An aspartate, lying on a helical surface beside a leucine and a tyrosine, marks the site on bacterial acylphosphatase that is the target here. The binder is a nanobody (VHH). Nothing below has been measured: every structure, contact and statement about binding comes from computational prediction.

The target sequence is: MHDHFPAETQHIARRAWRVRGRVQGVGFRAFVQRHGRALGLVGWAQNLPDGSVEVVAEGAPETLALLRDYLQQGPRWAVVTAVEEIPPPADLGHARHDFVIR

The starting nanobody sequence is: QVQLQESGGGLVQAGGSLRLSCAASGFTFSRYIMGWYRQAPGKEREFVAWISWLGSTRYADSVKGRFTISRDNAKNTVYLQMNSLKPEDTAVYYCARLDIELLLIPDYWGQGTQVTVSS

Predicted structure:
């Protein structure tokens, strides 16, 4: 198990993105959940009615940047055409302790 | 066959600088996270820095502000610029390819290059 971040000085940020393209029905949310958990992030991935995927994540700024890089790649069958940063929600609610699919 | 070859190590006085290079071959370099690790005599190998294919980076606390990781995807090369070197930076430095599915644990290593910082 890799050691936890130093608690006293760690800066925690929250970011959110809308991912556009052929990104629903291709395992995108599972891909995001797997990488988010591997990076020690909390938040969610959620299909939106317009065909995009919303991703909300909270954790260290460096790992948020790496998650964003994975969003631009996506899983094998995805075709990502845009990763647009959007305002994050004020509260993670139920997702405060895990990275979930909604 | 995956190959990672480090170069640029040597002897330097405290306060000095070195630039390490790692030439990579045998895989699609532009699709992988690359990293640097180091191992001092009698100690465990420790993380120094990683860089994603899009340039996102992370550093160990002990080197933040002094070391800079970078990459040139056209040359299949990753670099470590080491400034303000201290005797405690003395170690063998290893280039590594990282796999996120293995929790950012290296799946391939170079042979290492010695860095020695004298007081």

Numbering runs sequentially along each chain, without an antibody scheme. In the starting model, the nanobody's CDR2 loop gathers around that aspartate, target Asp69, while CDR3 reaches target Arg34, His35, Ala38 and Leu39. Both loops also touch target Leu66 and Tyr70. All substitutions are in the nanobody, and each variant is compared with the baseline, the best design up to that point.

Trp50Ala removes a CDR2 indole that rests on target Leu66. Predicted binding is weaker, and the starting design remains the baseline. The variant cannot be placed reliably on the target, but a methyl group would presumably cover much less of the leucine's nonpolar surface.

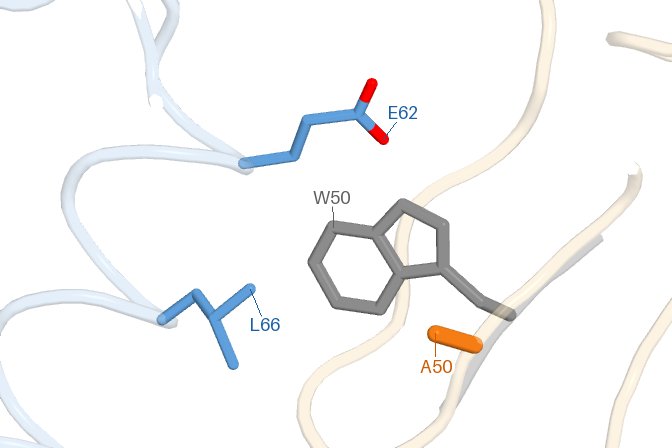
Trp50Ala is shown beside target Glu62 and Leu66, with the old side chain in gray, the new one in orange and target residues in blue. Each close-up shows one of several predicted models, with close polar atoms joined by dashes; the text counts only contacts that most of the models share.

Thr57Ala alters a CDR2 residue that only grazes target Glu62. The variant ranks lower and is set aside. It has no dependable pose, and so marginal an original contact does not explain the loss.

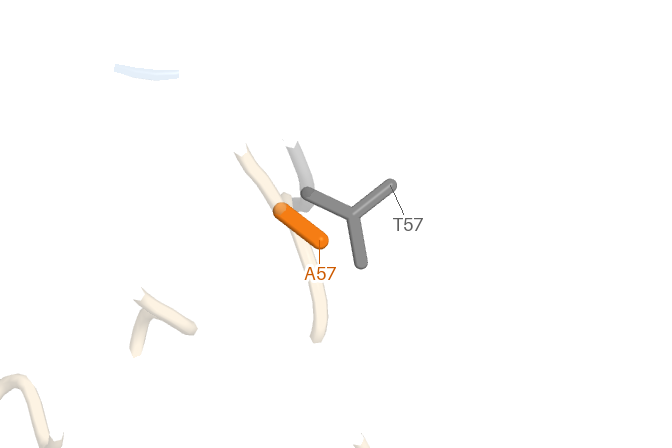
Thr57Ala is shown with no target residue near enough to draw.

Leu54Val shortens a CDR2 side chain lying against target Asp69 and Gln72. This variant is predicted to bind far worse. Its placement is uncertain, though valine may both lack the reach of leucine and crowd the loop by branching next to the backbone.

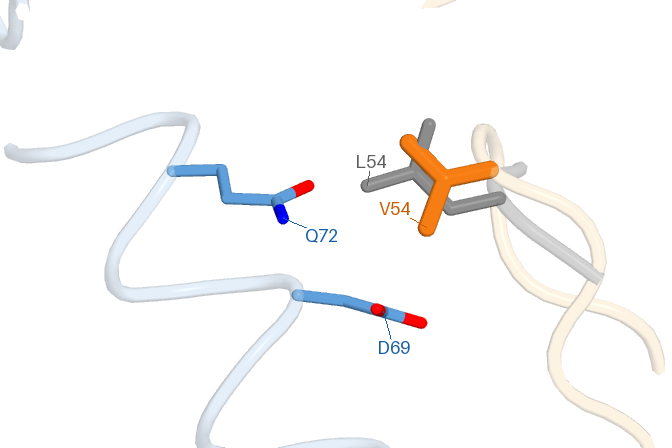
Leu54Val appears with target Asp69 and Gln72.

Arg58Trp puts an aromatic ring in place of a CDR2 arginine that leans on target Glu62. The substitution is expected to hurt and is not kept. No trustworthy complex emerges; a broad, rigid indole may be hard to accommodate here.

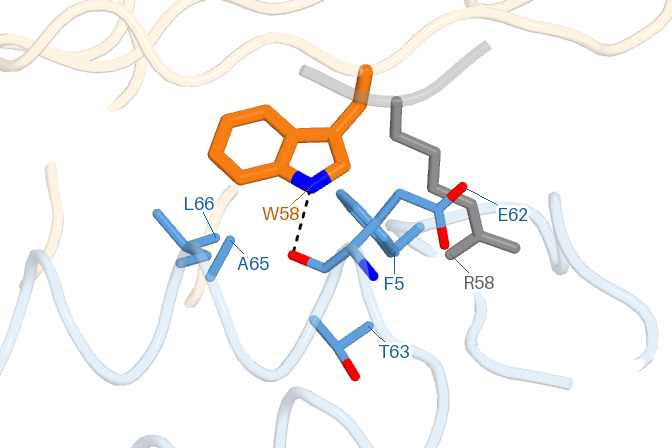
Arg58Trp is drawn among target Phe5, Glu62, Thr63, Ala65 and Leu66.

Ser56Arg replaces a CDR2 serine that touches target Ala65 and hydrogen-bonds to Asp69. Predicted binding is much weaker, and the binding geometry is unresolved. Although arginine could in principle pair with aspartate, the position probably suits only a short hydrogen-bond donor.

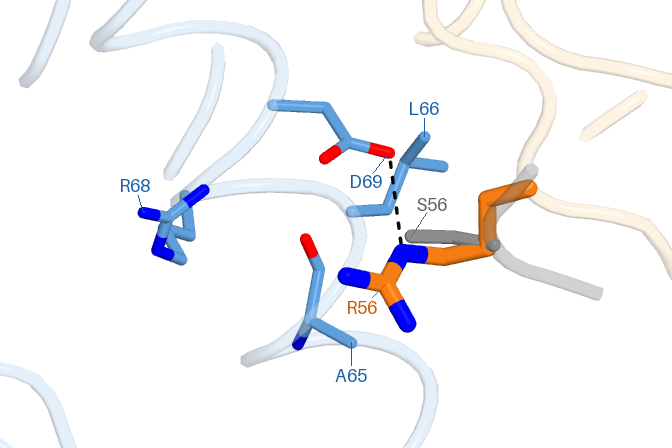
Ser56Arg is shown with target Ala65, Leu66, Arg68 and Asp69.

Ser52Arg makes the same exchange at another CDR2 serine hydrogen-bonded to target Asp69. The result is a far poorer predicted binder. With no reliable pose to inspect, a plausible reading is that the long side chain cannot fit where the hydroxyl meets the carboxylate.

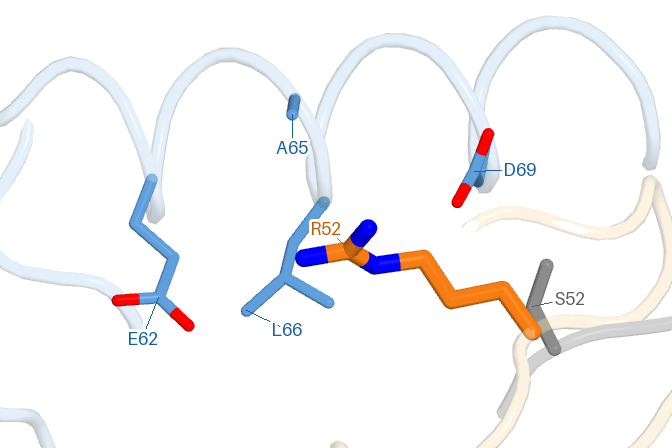
Ser52Arg appears beside target Glu62, Ala65, Leu66 and Asp69.

Leu103Gly removes a CDR3 side chain that contacts target Ala38. Predicted binding is stronger, and this variant becomes the baseline. Gly103 makes no persistent target contact, but nanobody Ile100 now reaches Ala38, while a salt bridge between framework Lys64 and target Glu62 disappears. Glycine may give the loop the room or flexibility to seat Ile100 more closely.

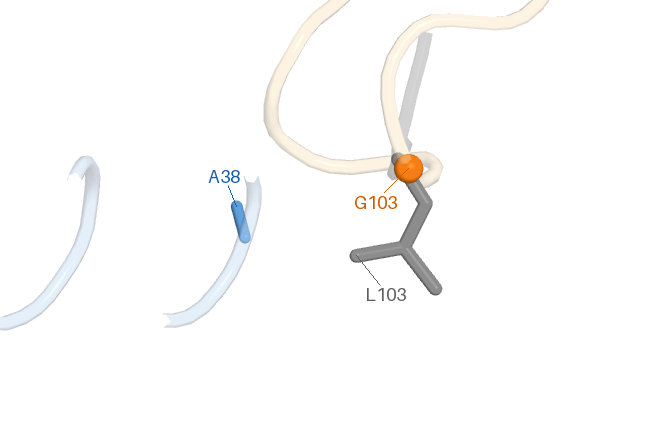
Leu103Gly is drawn with target Ala38.

Ile105Arg introduces a charge at a CDR3 position that has no lasting contact with the target. The variant ranks higher, making Leu103Gly/Ile105Arg the baseline. Arg105 brushes target Asp3 and His4. Attraction to the aspartate may contribute, as may placing a polar side chain toward solvent, but such light contacts leave the reason open.

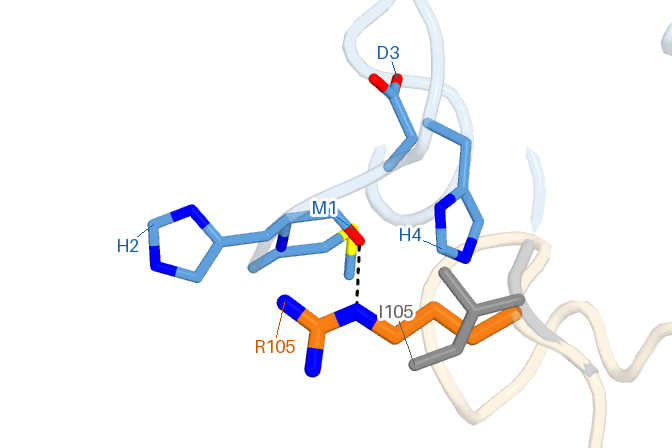
Ile105Arg is shown near target Met1, His2, Asp3 and His4, with the old binder laid onto the new pose.

Leu54Lys exchanges the leucine against target Asp69 and Gln72 for a flexible, positively charged residue. It is predicted to bind worse, so leucine stays. Lys54 still lies against Asp69 but loses Gln72, suggesting that a complementary charge does not make up for the leucine's shape.

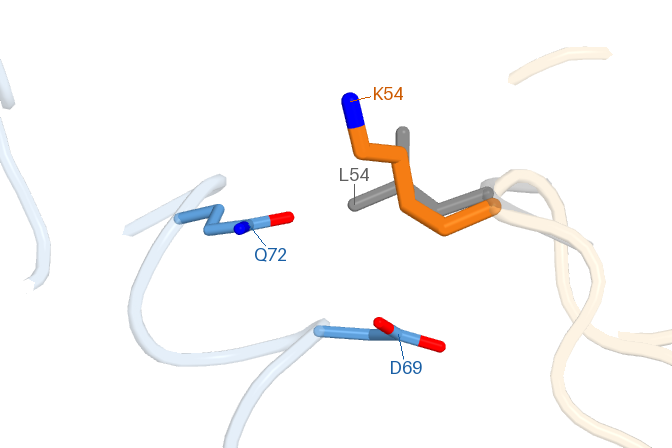
Leu54Lys appears with target Asp69 and Gln72.

Ser56Asn enlarges a serine that, in the current baseline, hydrogen-bonds to target Arg68 and Asp69. The variant ranks far lower. Asn56 bonds to Asp69 and touches target Ala65, but the Arg68 bond is gone and the nanobody shifts, bringing its Arg31 against target Gln73. Taken with the arginine variant, this suggests that extra bulk here disturbs the fit even when a hydrogen bond survives.

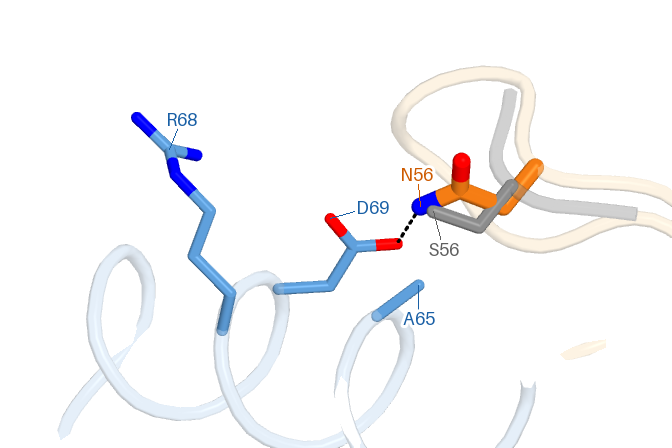
Ser56Asn is drawn beside target Ala65, Arg68 and Asp69.

Leu54Asp places a carboxylate where leucine meets target Asp69 and Gln72. Predicted binding is far weaker. The model offers no convincing arrangement, but lost nonpolar contact and repulsion from Asp69 are both likely causes.

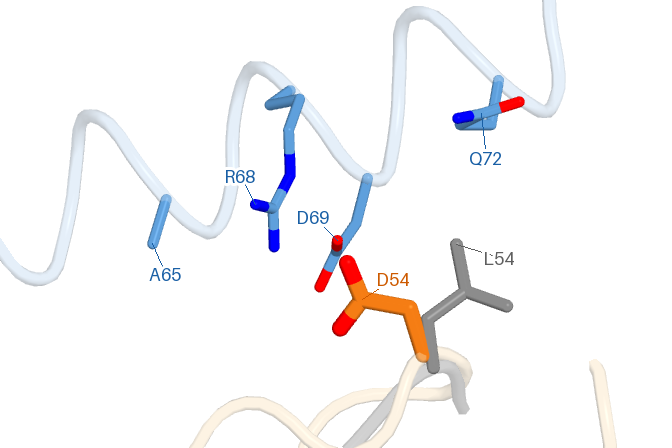
Leu54Asp is shown with target Ala65, Arg68, Asp69 and Gln72, the variant being laid onto the baseline pose.

Trp53Val trims a CDR2 tryptophan that rests against target Asp69 and Tyr70. The substitution is expected to hurt greatly. Its new contacts cannot be assigned with confidence, although valine is presumably too small to span both residues as the indole does.

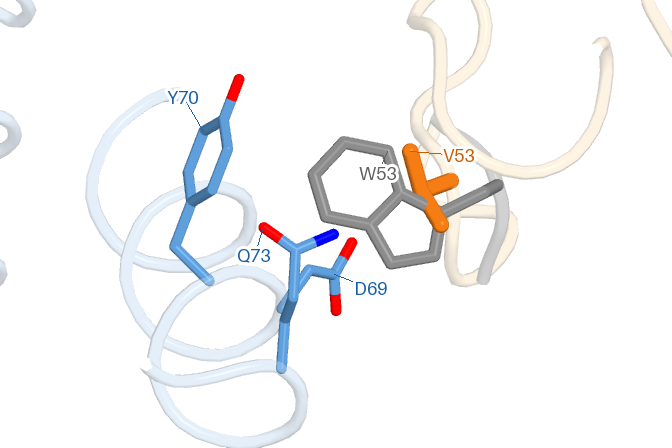
Trp53Val, superposed on the baseline pose, appears with target Asp69, Tyr70 and Gln73.

Leu54Ile swaps the leucine on target Asp69 and Gln72 for its isomer. This is a much poorer predicted binder, with no well-defined pose. Because size and hydrophobicity hardly change, the result points to shape: isoleucine, like valine, branches at the beta carbon.

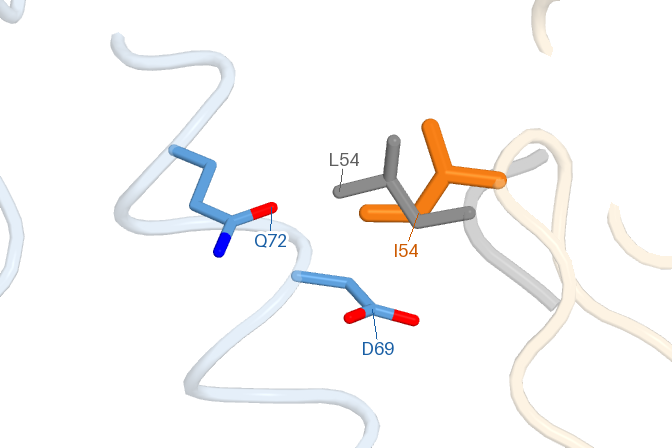
Leu54Ile is drawn with target Asp69 and Gln72.

Pro106Thr replaces a CDR3 proline that sits against target His4 in the baseline. The variant is predicted to bind much worse. Thr106 holds no stable target contact, and a new salt bridge between nanobody Arg58 and target Glu62 does not compensate. Proline may matter both as a surface for the histidine and as a restraint on the loop.

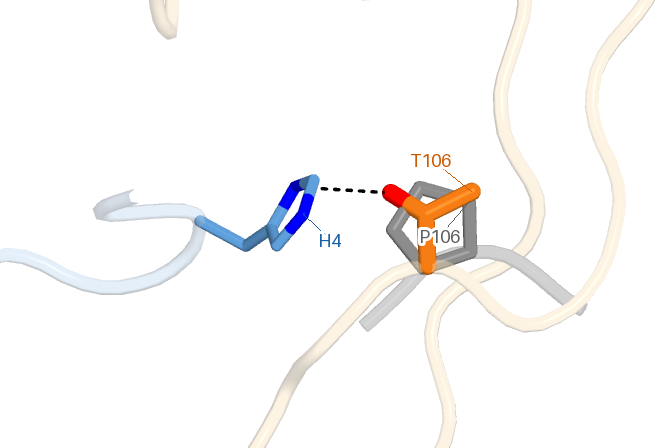
Pro106Thr is shown beside target His4.

Ser52Ile puts a branched hydrocarbon in place of a hydroxyl-bearing side chain bonded to target Asp69. It ranks far lower and cannot be positioned reliably. Isoleucine and arginine differ chemically, yet both add bulk and remove the hydroxyl, which suggests that this position needs a small donor.

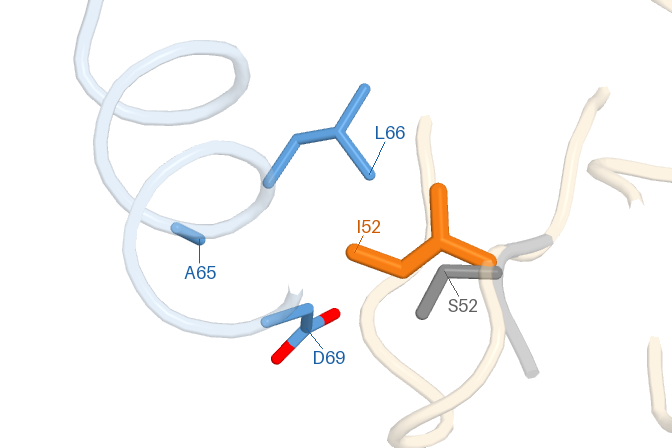
Ser52Ile, laid onto the baseline pose, appears with target Ala65, Leu66 and Asp69.

Leu102Phe changes a CDR3 residue with no sustained target contact. Predicted binding is essentially unchanged, and the baseline is retained. Phe102 likewise fails to engage the target. The salt bridge from nanobody Glu101 to target Arg34 is lost, hinting that it contributes little.

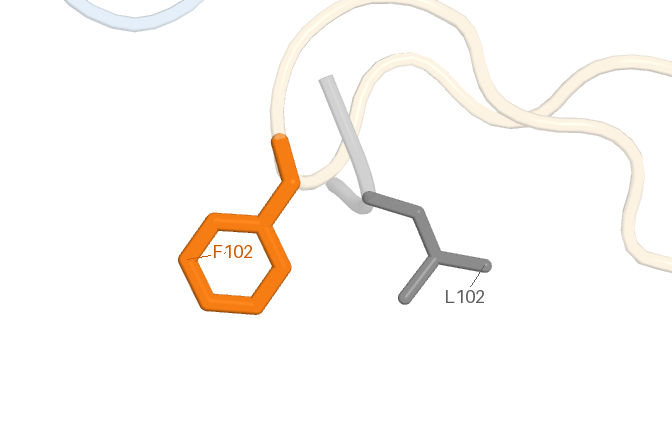
Leu102Phe is shown without target residues, none being close enough to draw.

Arg58Ala cuts the arginine lying against target Glu62 back to a methyl group. The variant is a better predicted binder, and Ala58 joins Gly103 and Arg105 in the baseline. Alanine still touches Glu62, so that contact needs neither length nor positive charge. Since tryptophan here ranks lower, relief of crowding is a reasonable inference.

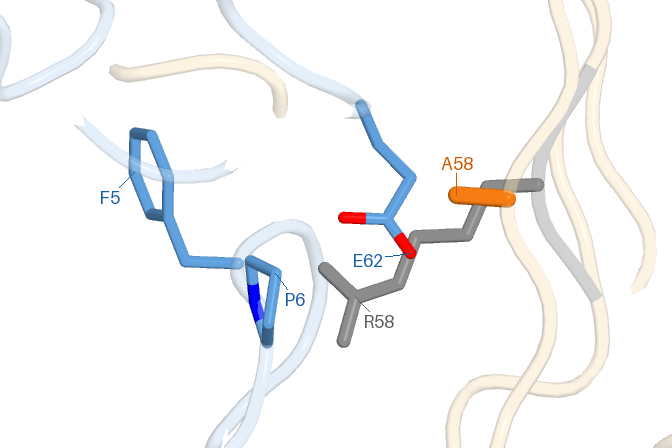
Arg58Ala is drawn with target Phe5, Pro6 and Glu62.

Trp53Ile substitutes an aliphatic side chain for the indole on target Asp69 and Tyr70. Predicted binding is far weaker, and the tryptophan is kept. No credible pose is obtained, but as with valine, hydrophobicity alone seems unable to replace a broad, flat ring.

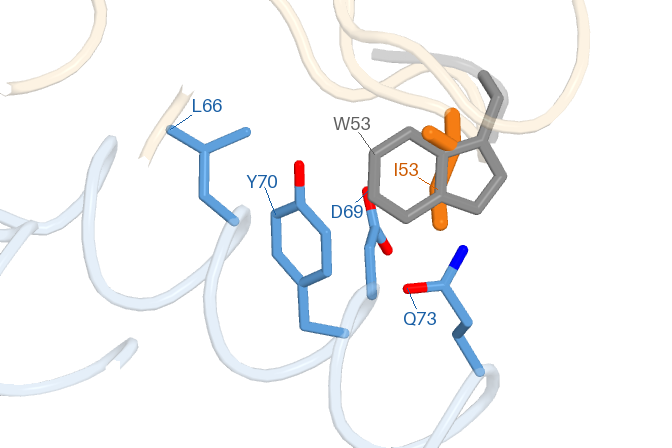
Trp53Ile appears beside target Leu66, Asp69, Tyr70 and Gln73.

The best design overall is Arg58Ala/Leu103Gly/Ile105Arg. It ranks far higher than the starting nanobody, and its interface is predicted with moderate confidence.

Its sequence is: QVQLQESGGGLVQAGGSLRLSCAASGFTFSRYIMGWYRQAPGKEREFVAWISWLGSTAYADSVKGRFTISRDNAKNTVYLQMNSLKPEDTAVYYCARLDIELGLRPDYWGQGTQVTVSS

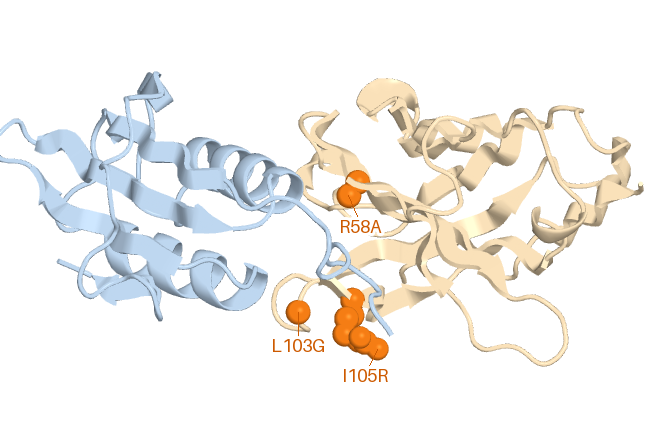
The whole final complex is shown with the target in pale blue, the nanobody in pale orange and the side chains that differ from the start as orange spheres.

Against this target, the predictions favor above all a close fit of CDR2 around Asp69. On the nanobody, that means small hydroxyl side chains at 52 and 56 to hydrogen-bond with the carboxylate, a tryptophan at 53 extending to target Tyr70, and a leucine at 54 extending to target Gln72. Nonpolar contacts complete the modelled interface: nanobody Ile33, Trp50 and Leu104 cover target Leu66, and nanobody Ile100 lies among target His35, Ala38, Leu39 and Tyr70, though of these binder residues only Trp50 is tested by substitution.

Elsewhere on the nanobody, the predictions favor alanine at 58, glycine at 103 and arginine at 105, with Thr57 and Pro106 retained, while position 102 accepts leucine or phenylalanine. They disfavor added bulk at 52 or 56, a large ring at 58, smaller aliphatic residues in place of Trp50 or Trp53, and beta-branched or charged residues at 54. Although the site is built around an aspartate, none of the positive charges tried beside it improves predicted binding, so matching its shape appears to matter more than opposing its charge.